# Fitting an antibody to a surface of rings and charges

How can one binder cover oily side chains while satisfying the charges beside them? That is the problem posed by coiled-coil-helix-coiled-coil-helix domain-containing protein 7 from Ciona intestinalis. Every structure and change in binding described here comes from prediction, with nothing measured.

Target: MAGKKTTNYFNRDVNPCVEEQKESIACLEGNNYKKDKCNIPFANYQECVGFWKNVSRKRNQQGIQPAIPTLSEQEQIKRFLGDKLPYIALSDS

Starting antibody Fv: VH: EVKLQQSGAELVKPGASVKLSCTASGFDIIKSYMHWVKQRPGQGLEWIGRIFAYFGIIKYDPKFQGKATITVDMYSNIAYLRLTSLTSEDTAVYYCGRKLGLILLDLWGAGTTVTVSS VL: DIELTQSPSSVPVTLGESVSISCRSSTSYDDDGGPTTVYWFLQRPGQSPQLLIYYNNARQSGVSDRFSGSGSGTDFTLRISRVEAGDFGVYYCLQPLNGLPTFGSGTKLEIK

The predicted pose of the binder on its target:
């Protein structure tokens, strides 16, 4: 059953890609769960996950804590990179 | 004009090293992934590695670990590929390319031919 | 671990014909990892590769609508309708597996 999800399990403090994940799920729901209709949203979510995983790995190697960037740090990085971010960042609103 | 300008052909001896350059015009390499691809004469394309300059995050195909070193000069807007301990297997054309947002290798340089000759 | 097999390795084609080129991946990205996707490139003789299709079926800006991509799972196809002289060269698929791109073996499209 594709039921409701509580927002408490999907926030950027633990998942930098929460909105991108929501978009991939929404695409499936809107296309009768046909995955081949959702290549772009899936790719976007995967690129988002890969990007922040690499950033976190680099920060951990450098001794920076927390390894996963804080929300403030995430916004600074996204603002600096702008349209060069390797995925399409989606707004929380 | 958005382009990637690669350095000229190299004729080098076995055992030597070479450093190839790829100059970006019309965009800032600090904010992009820069990729390198190898193509031996008459053969297919092999991905070598990439760098994301802003974070200094580098990834190589394991077969090029120890052979290739990717660096950038953000002030000059140049990406580099250094190849060491050259052998005849390194004779190839080397391409640079970029990733723009989601789109991988949307822009390529013209390639630099490296010939390793004894 | 990961292989991208293209078939045929070479295909002779008459101008005006349509042709399909196949790319098969050794891995499918299961449902938890998302679908496997491929890019398609054309390398004309003496030139650097040119991006045609990304994420299976999205056409790059400036690329003719005679090129279309399809497929899912492990099987992907590039279709070229009404082949023109500028379409001859080697076609490569590429799979961007977790930022470790892998090129296919190549398919040469040559004049019959």
């Amino acid at each position: 059953m594709a039921g409701k999800k509580t927002t408490n399990y999907f926030n950027r403090d633990v998942n930098p890609c929460v909105e991108e994940q929501k978009e991939s799920i929404a695409c499936l729901e809107g296309n009768n769960y046909k995955k081949d209709k959702c290549n772009i949203p899936f790719a976007n979510y995967q690129e988002c996950v890969g990007f922040w995983k690499n950033v976190s790995r680099k920060r951990n190697q450098q001794g920076i804590q927390p390894a996963i960037p804080t929300l403030s740090e995430q916004e600074q990085i996204k603002r600096f990179l702008g349209d060069k971010l390797p995925y399409i960042a989606l707004s929380d609103s | 004009e958005v382009k990637l300008q690669q350095s000229g052909a190299e004729l080098v001896k076995p055992g030597a090293s070479v450093k190839l350059s790829c100059t970006a015009s019309g965009f800032d390499i600090i904010k992009s992934y820069m990729h390198w691809v190898k193509q031996r004469p008459g053969q297919g394309l092999e991905w070598i590695g990439r760098i994301f300059a802003y974070f200094g995050i580098i990834k190589y195909d394991p077969k090029f670990q120890g052979k290739a070193t990717i660096t950038v000069d953000m002030y000059s807007n140049i990406a580099y590929l250094r190849l060491t301990s050259l052998t005849s297997e390194d004779t190839a054309v080397y391409y640079c390319g970029r990733k723009l947002g989601l789109i991988l290798l949307d822009l390529w340089g013209a390639g630099t031919t490296v010939t390793v000759s004894s | 671990d990961i292989e991208l097999t293209q078939s045929p390795s070479s295909v002779p084609v008459t101008l005006g014909e349509s042709v399909s080129i196949s790319c098969r991946s050794s891995t499918s990205y299961d449902d938890d990892g998302g679908p496997t996707t491929v890019y398609w490139f054309l390398q004309r003789p003496g030139q650097s590769p040119q991006l045609l299709i990304y994420y299976n079926n999205a056409r790059q800006s400036g690329v003719s609508d005679r090129f279309s991509g399809s497929g899912s799972g492990t099987d992907f196809t590039l279709r070229i309708s009404r082949v023109e002289a500028g379409d001859f060269g080697v076609y490569y698929c590429l799979q961007p597996l977790n930022g470790l791109p892998t090129f296919g073996s190549g398919t040469k499209l040559e004049i019959k």

H: and L: mark heavy- and light-chain residues, numbered sequentially along each chain; unprefixed residues belong to the target. Each variant is built on and compared with the parent, the best design so far.

## The heavy-chain loops

Q: H:Tyr33 rests on Pro86, H:Ile57 on Asn54, Val55 and Lys58, and H:Lys99 bonds to Glu47 and the Pro86 backbone. What follows from H:p.Tyr33Val, H:p.Ile57Leu and H:p.Lys99Val?

A: The variant is predicted to bind far more weakly, with no reliable placement. Losing a ring and a salt bridge together may be responsible.

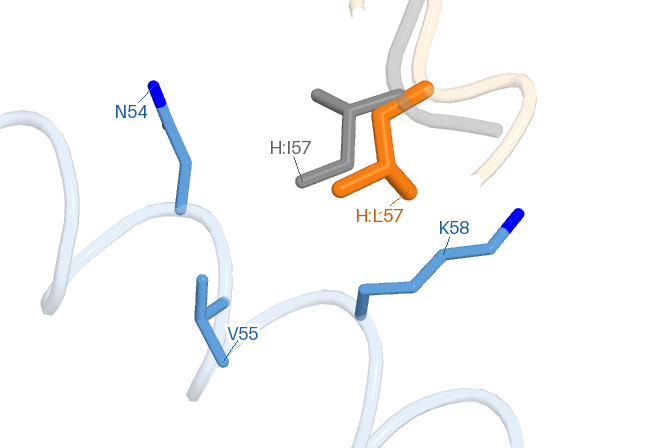
H:p.Ile57Leu overlaid on the parent's pose near Asn54, Val55 and Lys58, with the old side chain gray, the new orange and target residues blue. Only one of the repeated predictions is pictured each time, with dashes for its possible hydrogen bonds; some don't hold up in repeat predictions, and the text doesn't count them.

Q: H:Tyr54 covers Phe80 and Leu81, H:Leu100 meets Lys84, L:Pro35 meets Phe42, and L:Asn57 grazes Asp36 and Asn39. What about H:p.Tyr54His, H:p.Leu100Ile, L:p.Pro35Ser and L:p.Asn57His?

A: A much weaker binder is expected, and its pose is uncertain. Histidine may be too polar for that oily pair.

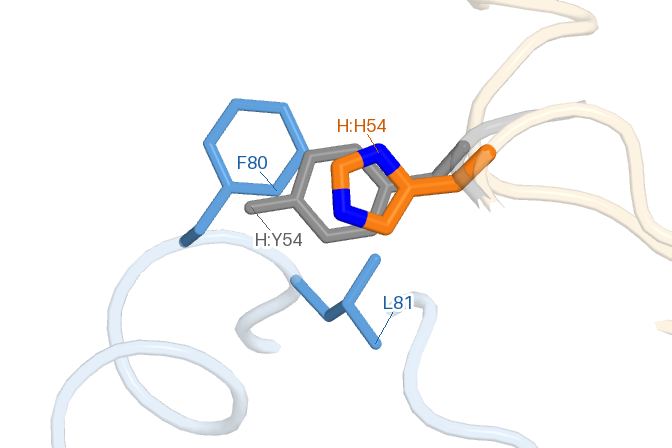
H:p.Tyr54His beside Phe80 and Leu81.

Q: Suppose H:p.Tyr54Glu, at the same patch, joins H:p.Arg50Gly and L:p.Asp31Glu? H:Arg50 brushes Asn54; L:Asp31 has no lasting contact.

A: Predicted binding is far weaker, again without a dependable pose. Burying a carboxylate is plausibly costly, though that substitution is not isolated.

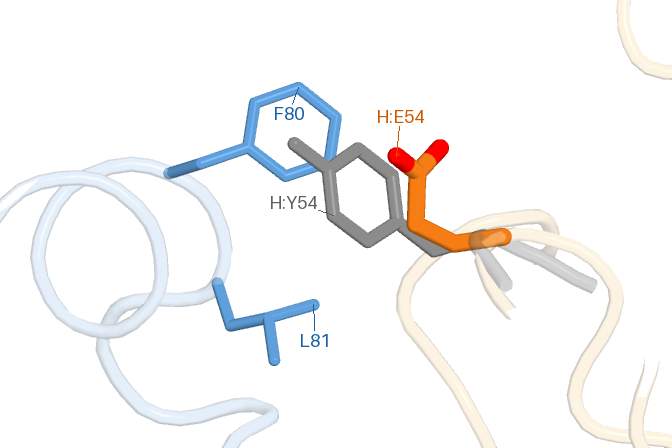
H:p.Tyr54Glu beside Phe80 and Leu81.

## The rim of the interface

Q: H:Gly101 skims Leu85 and Pro86, L:Gly34 skims Gln46, and L:Gly99 makes no regular contact. How do H:p.Gly101Arg, L:p.Gly34Phe and L:p.Gly99Asp fare?

A: This variant is predicted to bind more tightly and becomes the parent. H:Arg101 hydrogen-bonds to the Asp83 and Tyr87 backbones and lies against Asp83 and Ile88. L:Phe34 covers Tyr45, Gln46 and Val49, while L:Asp99 hydrogen-bonds to Asn54. Any of these new side chains could help by reaching unused surface.

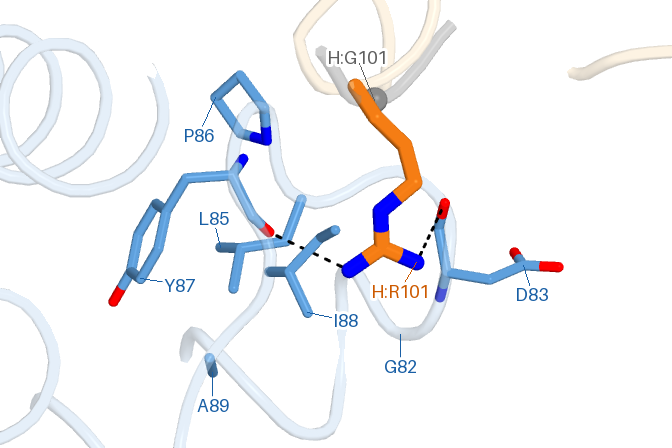
H:p.Gly101Arg beside Asp83, Tyr87 and Ile88.

Q: What does H:p.Ile57Leu do alone, against Asn54, Val55 and Lys58?

A: It is expected to make a stronger binder and is kept. Leucine touches the same residues, and H:Arg101 gains a hydrogen bond to the Leu85 backbone. Branching farther from the main chain may fit better. The first variant's result therefore probably reflects its other substitutions.

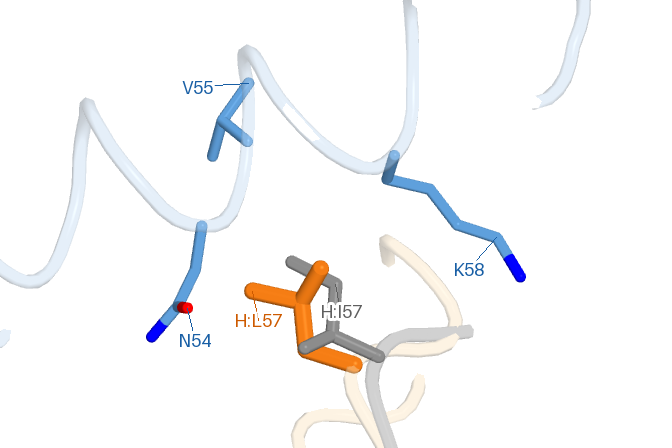
H:p.Ile57Leu beside Asn54, Val55 and Lys58.

Q: H:Phe55 contacts Phe51, Val55 and Ile77, while H:Ile29, L:Asp31 and now L:Pro35 lack steady partners. What comes of H:p.Ile29Val, H:p.Phe55Leu, L:p.Asp31Glu and L:p.Pro35Glu?

A: Tighter binding is predicted, so all four carry forward. H:Leu55 retains Phe51 and Ile77, L:Glu35 forms a salt bridge with Lys35, and the other two remain unengaged. The new charge pair is a plausible contributor.

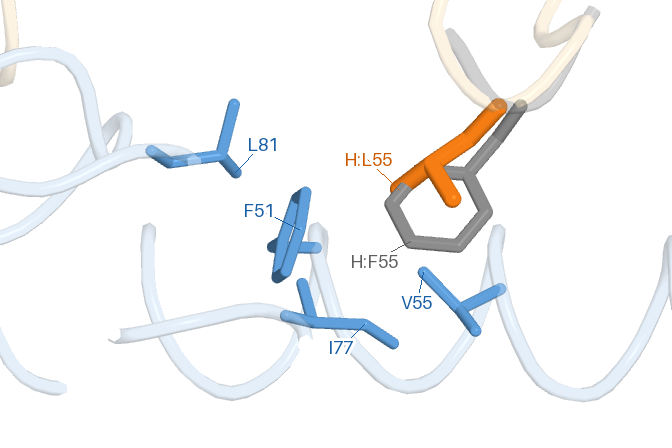
H:p.Phe55Leu beside Phe51, Val55 and Ile77.

## From Lys58 across to Lys84

Q: The H:Gly56 backbone hydrogen-bonds to Lys58, H:Leu57 lies on Asn54, Val55 and Lys58, and L:Asp30 and L:Leu97 graze Gln46. What happens with H:p.Gly56Thr, H:p.Leu57Ala, L:p.Asp30Asn and L:p.Leu97Phe?

A: The variant is predicted to bind more weakly. The Lys58 bond disappears and H:Ala57 only brushes Asn54, while the light-chain pair still graze Gln46. Alanine seems too short here.

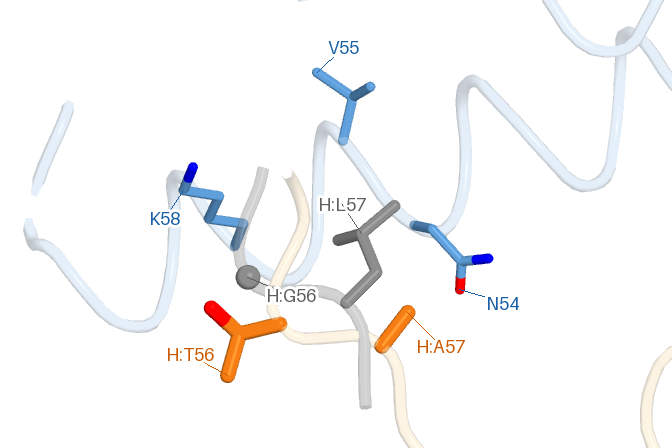
H:p.Leu57Ala and H:p.Gly56Thr near Asn54, Val55 and Lys58.

Q: H:Ser32, H:Leu100 and L:Thr37 have no stable contacts in this parent, and L:Asn56 skims Asn39. What of H:p.Ser32His, H:p.Leu100His, L:p.Thr37Ser and L:p.Asn56Thr?

A: A stronger binder is expected, and it becomes the parent. H:His32 settles against Lys84, and H:His100 grazes Asp83 and Lys84. Elsewhere, H:Tyr33 gains a hydrogen bond to Asn54, while backbone bonds from H:Arg101 to Leu85 and L:Tyr55 to Asn39 vanish. Covering Lys84 may help, but no substitution can be credited alone.

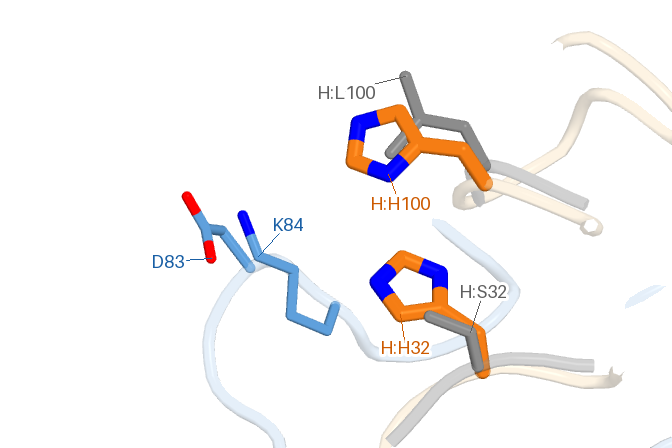
H:p.Leu100His and H:p.Ser32His near Asp83 and Lys84.

Q: H:Tyr33 now bonds to Asn54 and rests on Pro86. What does H:p.Tyr33Phe change?

A: It is predicted to bind about as tightly, and the parent stays. Phenylalanine touches Phe51 and Pro86, while H:Arg50 takes over bonding to Asn54. The hydroxyl appears dispensable.

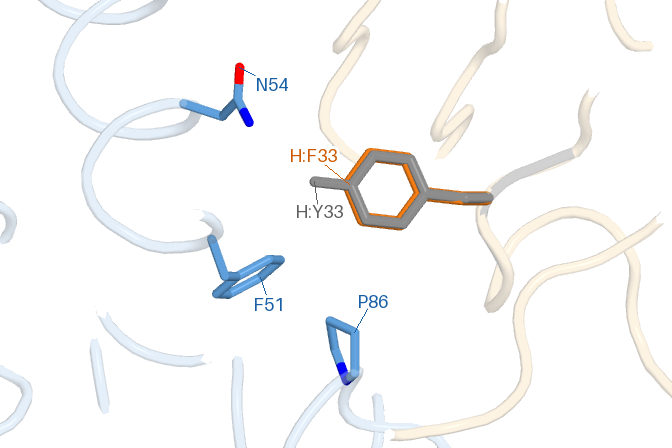
H:p.Tyr33Phe beside Phe51, Asn54 and Pro86.

## The helical surfaces

Q: H:Phe52 contacts Phe51 and Leu81, H:Leu102 contacts Asn44, Glu47 and Tyr87, and L:Glu35 pairs with Lys35. How about H:p.Phe52Gly, H:p.Leu102Phe and L:p.Glu35Asp?

A: Weaker binding is predicted. H:Gly52 loses those contacts, H:Phe102 shifts onto Ile40, Ala43 and Ile88 while keeping Glu47, and L:Asp35 preserves the salt bridge. Removing the ring probably leaves a hydrophobic gap.

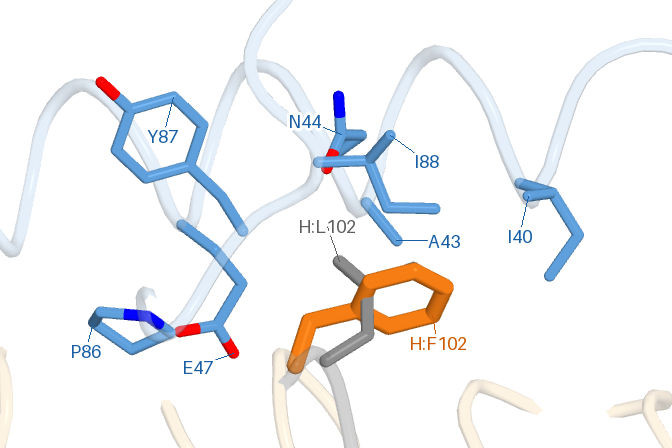
H:p.Leu102Phe among Ile40, Ala43, Asn44, Glu47, Tyr87 and Ile88.

Q: H:Ile30 touches Phe80, H:Tyr54 covers Phe80 and Leu81, H:Leu57 meets Asn54, Val55 and Lys58, and L:Phe34 covers Tyr45, Gln46 and Val49. What follows from H:p.Ile30Arg, H:p.Tyr54Lys, H:p.Leu57Ile and L:p.Phe34Leu?

A: This is expected to be a far weaker binder, with no trustworthy pose. Charges beside Phe80 are a likely burden, and the favored H:Leu57 is also lost.

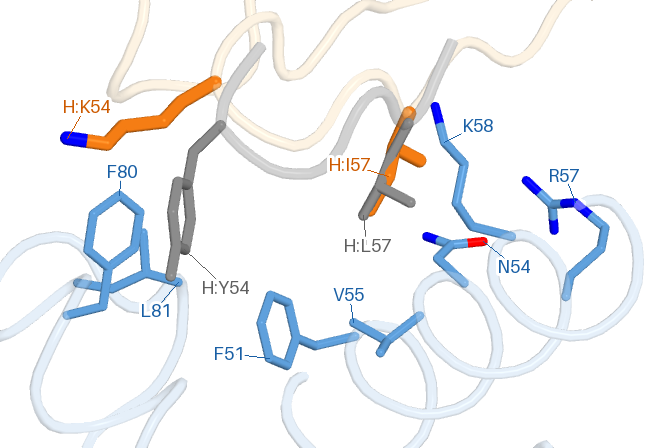
H:p.Leu57Ile and H:p.Tyr54Lys near Val55, Lys58, Phe80 and Leu81.

Q: H:His32 lies on Lys84, H:Phe52 on Phe51 and Leu81, and H:Lys99 pairs with Glu47. What do H:p.His32Asp, H:p.Phe52Trp and H:p.Lys99His bring?

A: The variant is predicted to bind much more weakly. H:Asp32 disengages, H:Trp52 adds Lys84, and H:His99 offers Glu47 only a hydrogen bond. H:Lys31 abandons Phe80 and Leu81 for Asp83. Both that shift and the lost Glu47 salt bridge could matter.

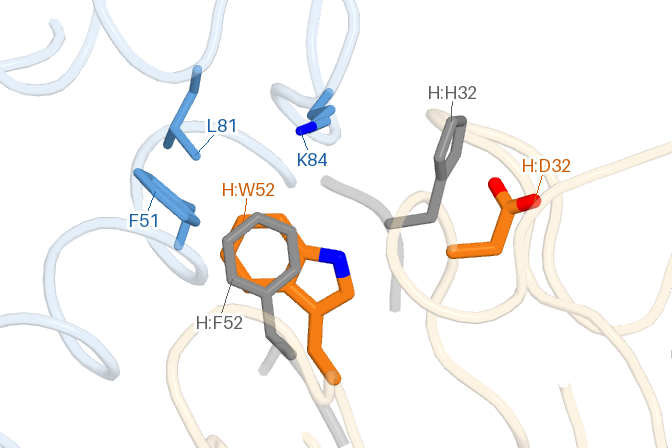
H:p.Phe52Trp and H:p.His32Asp near Phe51, Leu81 and Lys84.

## CDR-L1 and the heavy-chain contacts

Q: L:Glu31 only brushes Lys53. What does reversing its charge with L:p.Glu31Arg do?

A: Predicted binding is essentially unchanged, and the parent remains. Arginine finds no steady partner, suggesting a tolerant edge position.

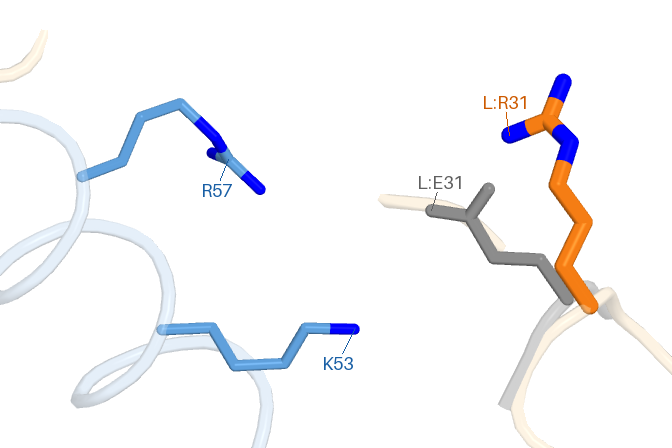
L:p.Glu31Arg near Lys53 and Arg57.

Q: H:Tyr33 engages Asn54 and Pro86, H:Gly56 bonds to Lys58, and L:Glu35 pairs with Lys35. What results from H:p.Tyr33Val, H:p.Gly56Arg and L:p.Glu35Asn?

A: A far weaker binder is expected. H:Val33 loses contact, though H:Arg56 keeps the backbone bond. L:Asn35 hydrogen-bonds to Asn39 and the Lys35 backbone and touches Phe42. Its salt bridge is gone, as is the one between L:Asp32 and Lys53, and the missing ring probably compounds those losses.

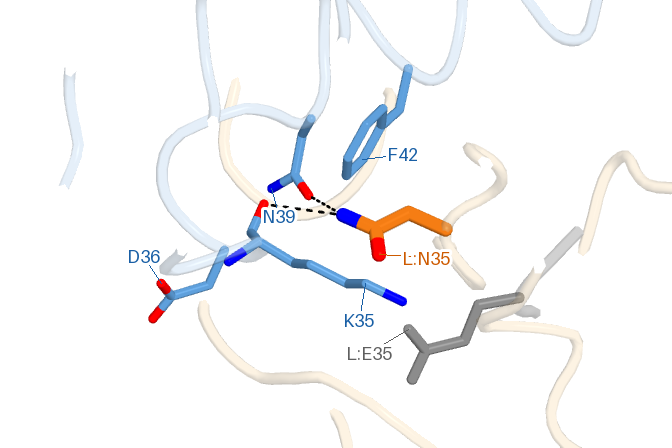
L:p.Glu35Asn beside Lys35, Asn39 and Phe42.

Q: H:Ile30 touches Phe80, H:Leu55 touches Phe51 and Ile77, and H:Leu102 meets Asn44, Glu47 and Tyr87. What about H:p.Ile30Leu, H:p.Leu55Gln and H:p.Leu102Phe?

A: This variant is predicted to bind more weakly. H:Leu30 keeps Phe80, H:Gln55 loses Phe51, and H:Phe102 again gives up Asn44 and Tyr87, reaching Ile40 and Ile88. Either the polar glutamine or the bulkier ring could be responsible.

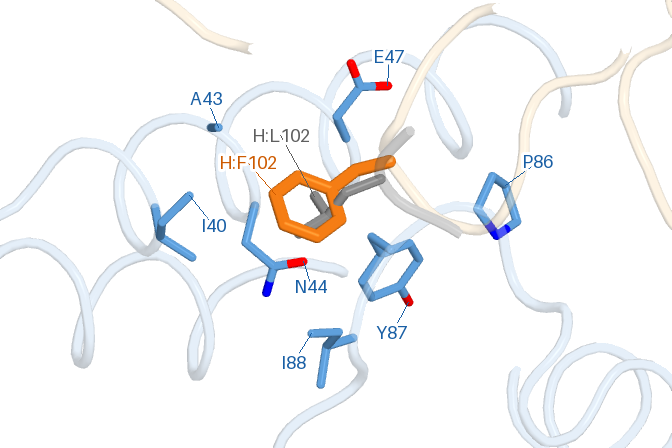
H:p.Leu102Phe among Ile40, Asn44, Glu47, Tyr87 and Ile88.

## The whole interface

The best design is the parent established when H:His32 and its companions arrive. It has a confidently modelled interface and is predicted to bind far more tightly than the start.

Final design: VH: EVKLQQSGAELVKPGASVKLSCTASGFDVIKHYMHWVKQRPGQGLEWIGRIFAYLGLIKYDPKFQGKATITVDMYSNIAYLRLTSLTSEDTAVYYCGRKHRLILLDLWGAGTTVTVSS VL: DIELTQSPSSVPVTLGESVSISCRSSTSYDEDGFETSVYWFLQRPGQSPQLLIYYTNARQSGVSDRFSGSGSGTDFTLRISRVEAGDFGVYYCLQPLNDLPTFGSGTKLEIK

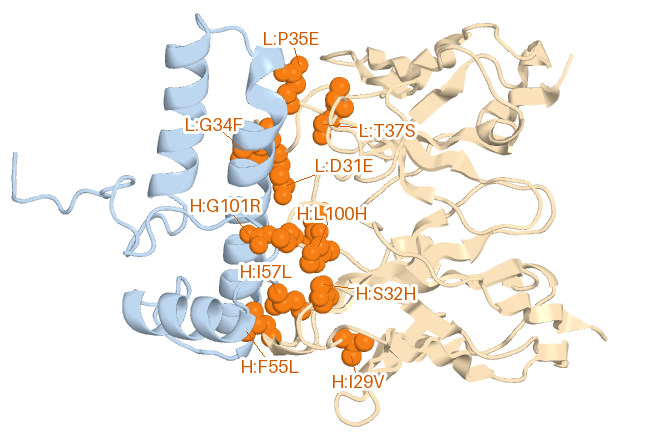
The final complex, with the target pale blue, the binder pale orange and side chains that differ from the start as orange spheres.

The predictions favor hydrophobic cover for Phe51, Val55, Ile77, Phe80 and Leu81: rings at H:52 and H:54, and leucines at H:55 and H:57. They also favor an aromatic H:33 over Pro86, H:Leu102 near Tyr87, and L:Phe34 against Tyr45 and Val49.

Around that core, they favor complementary charges: H:Lys99 for Glu47, and acids at L:32 and L:35 for Lys53 and Lys35. H:Arg101 and L:Asp99 supply hydrogen bonds, while H:Lys31 and H:His32 rest on Lys84.

They disfavor variants that put charged or more polar residues at H:54 or H:55, shrink H:33, H:52 or H:57, replace H:Lys99, or enlarge H:102. Most of these preferences are inferred from combined substitutions; only H:p.Ile57Leu shows a predicted gain on its own.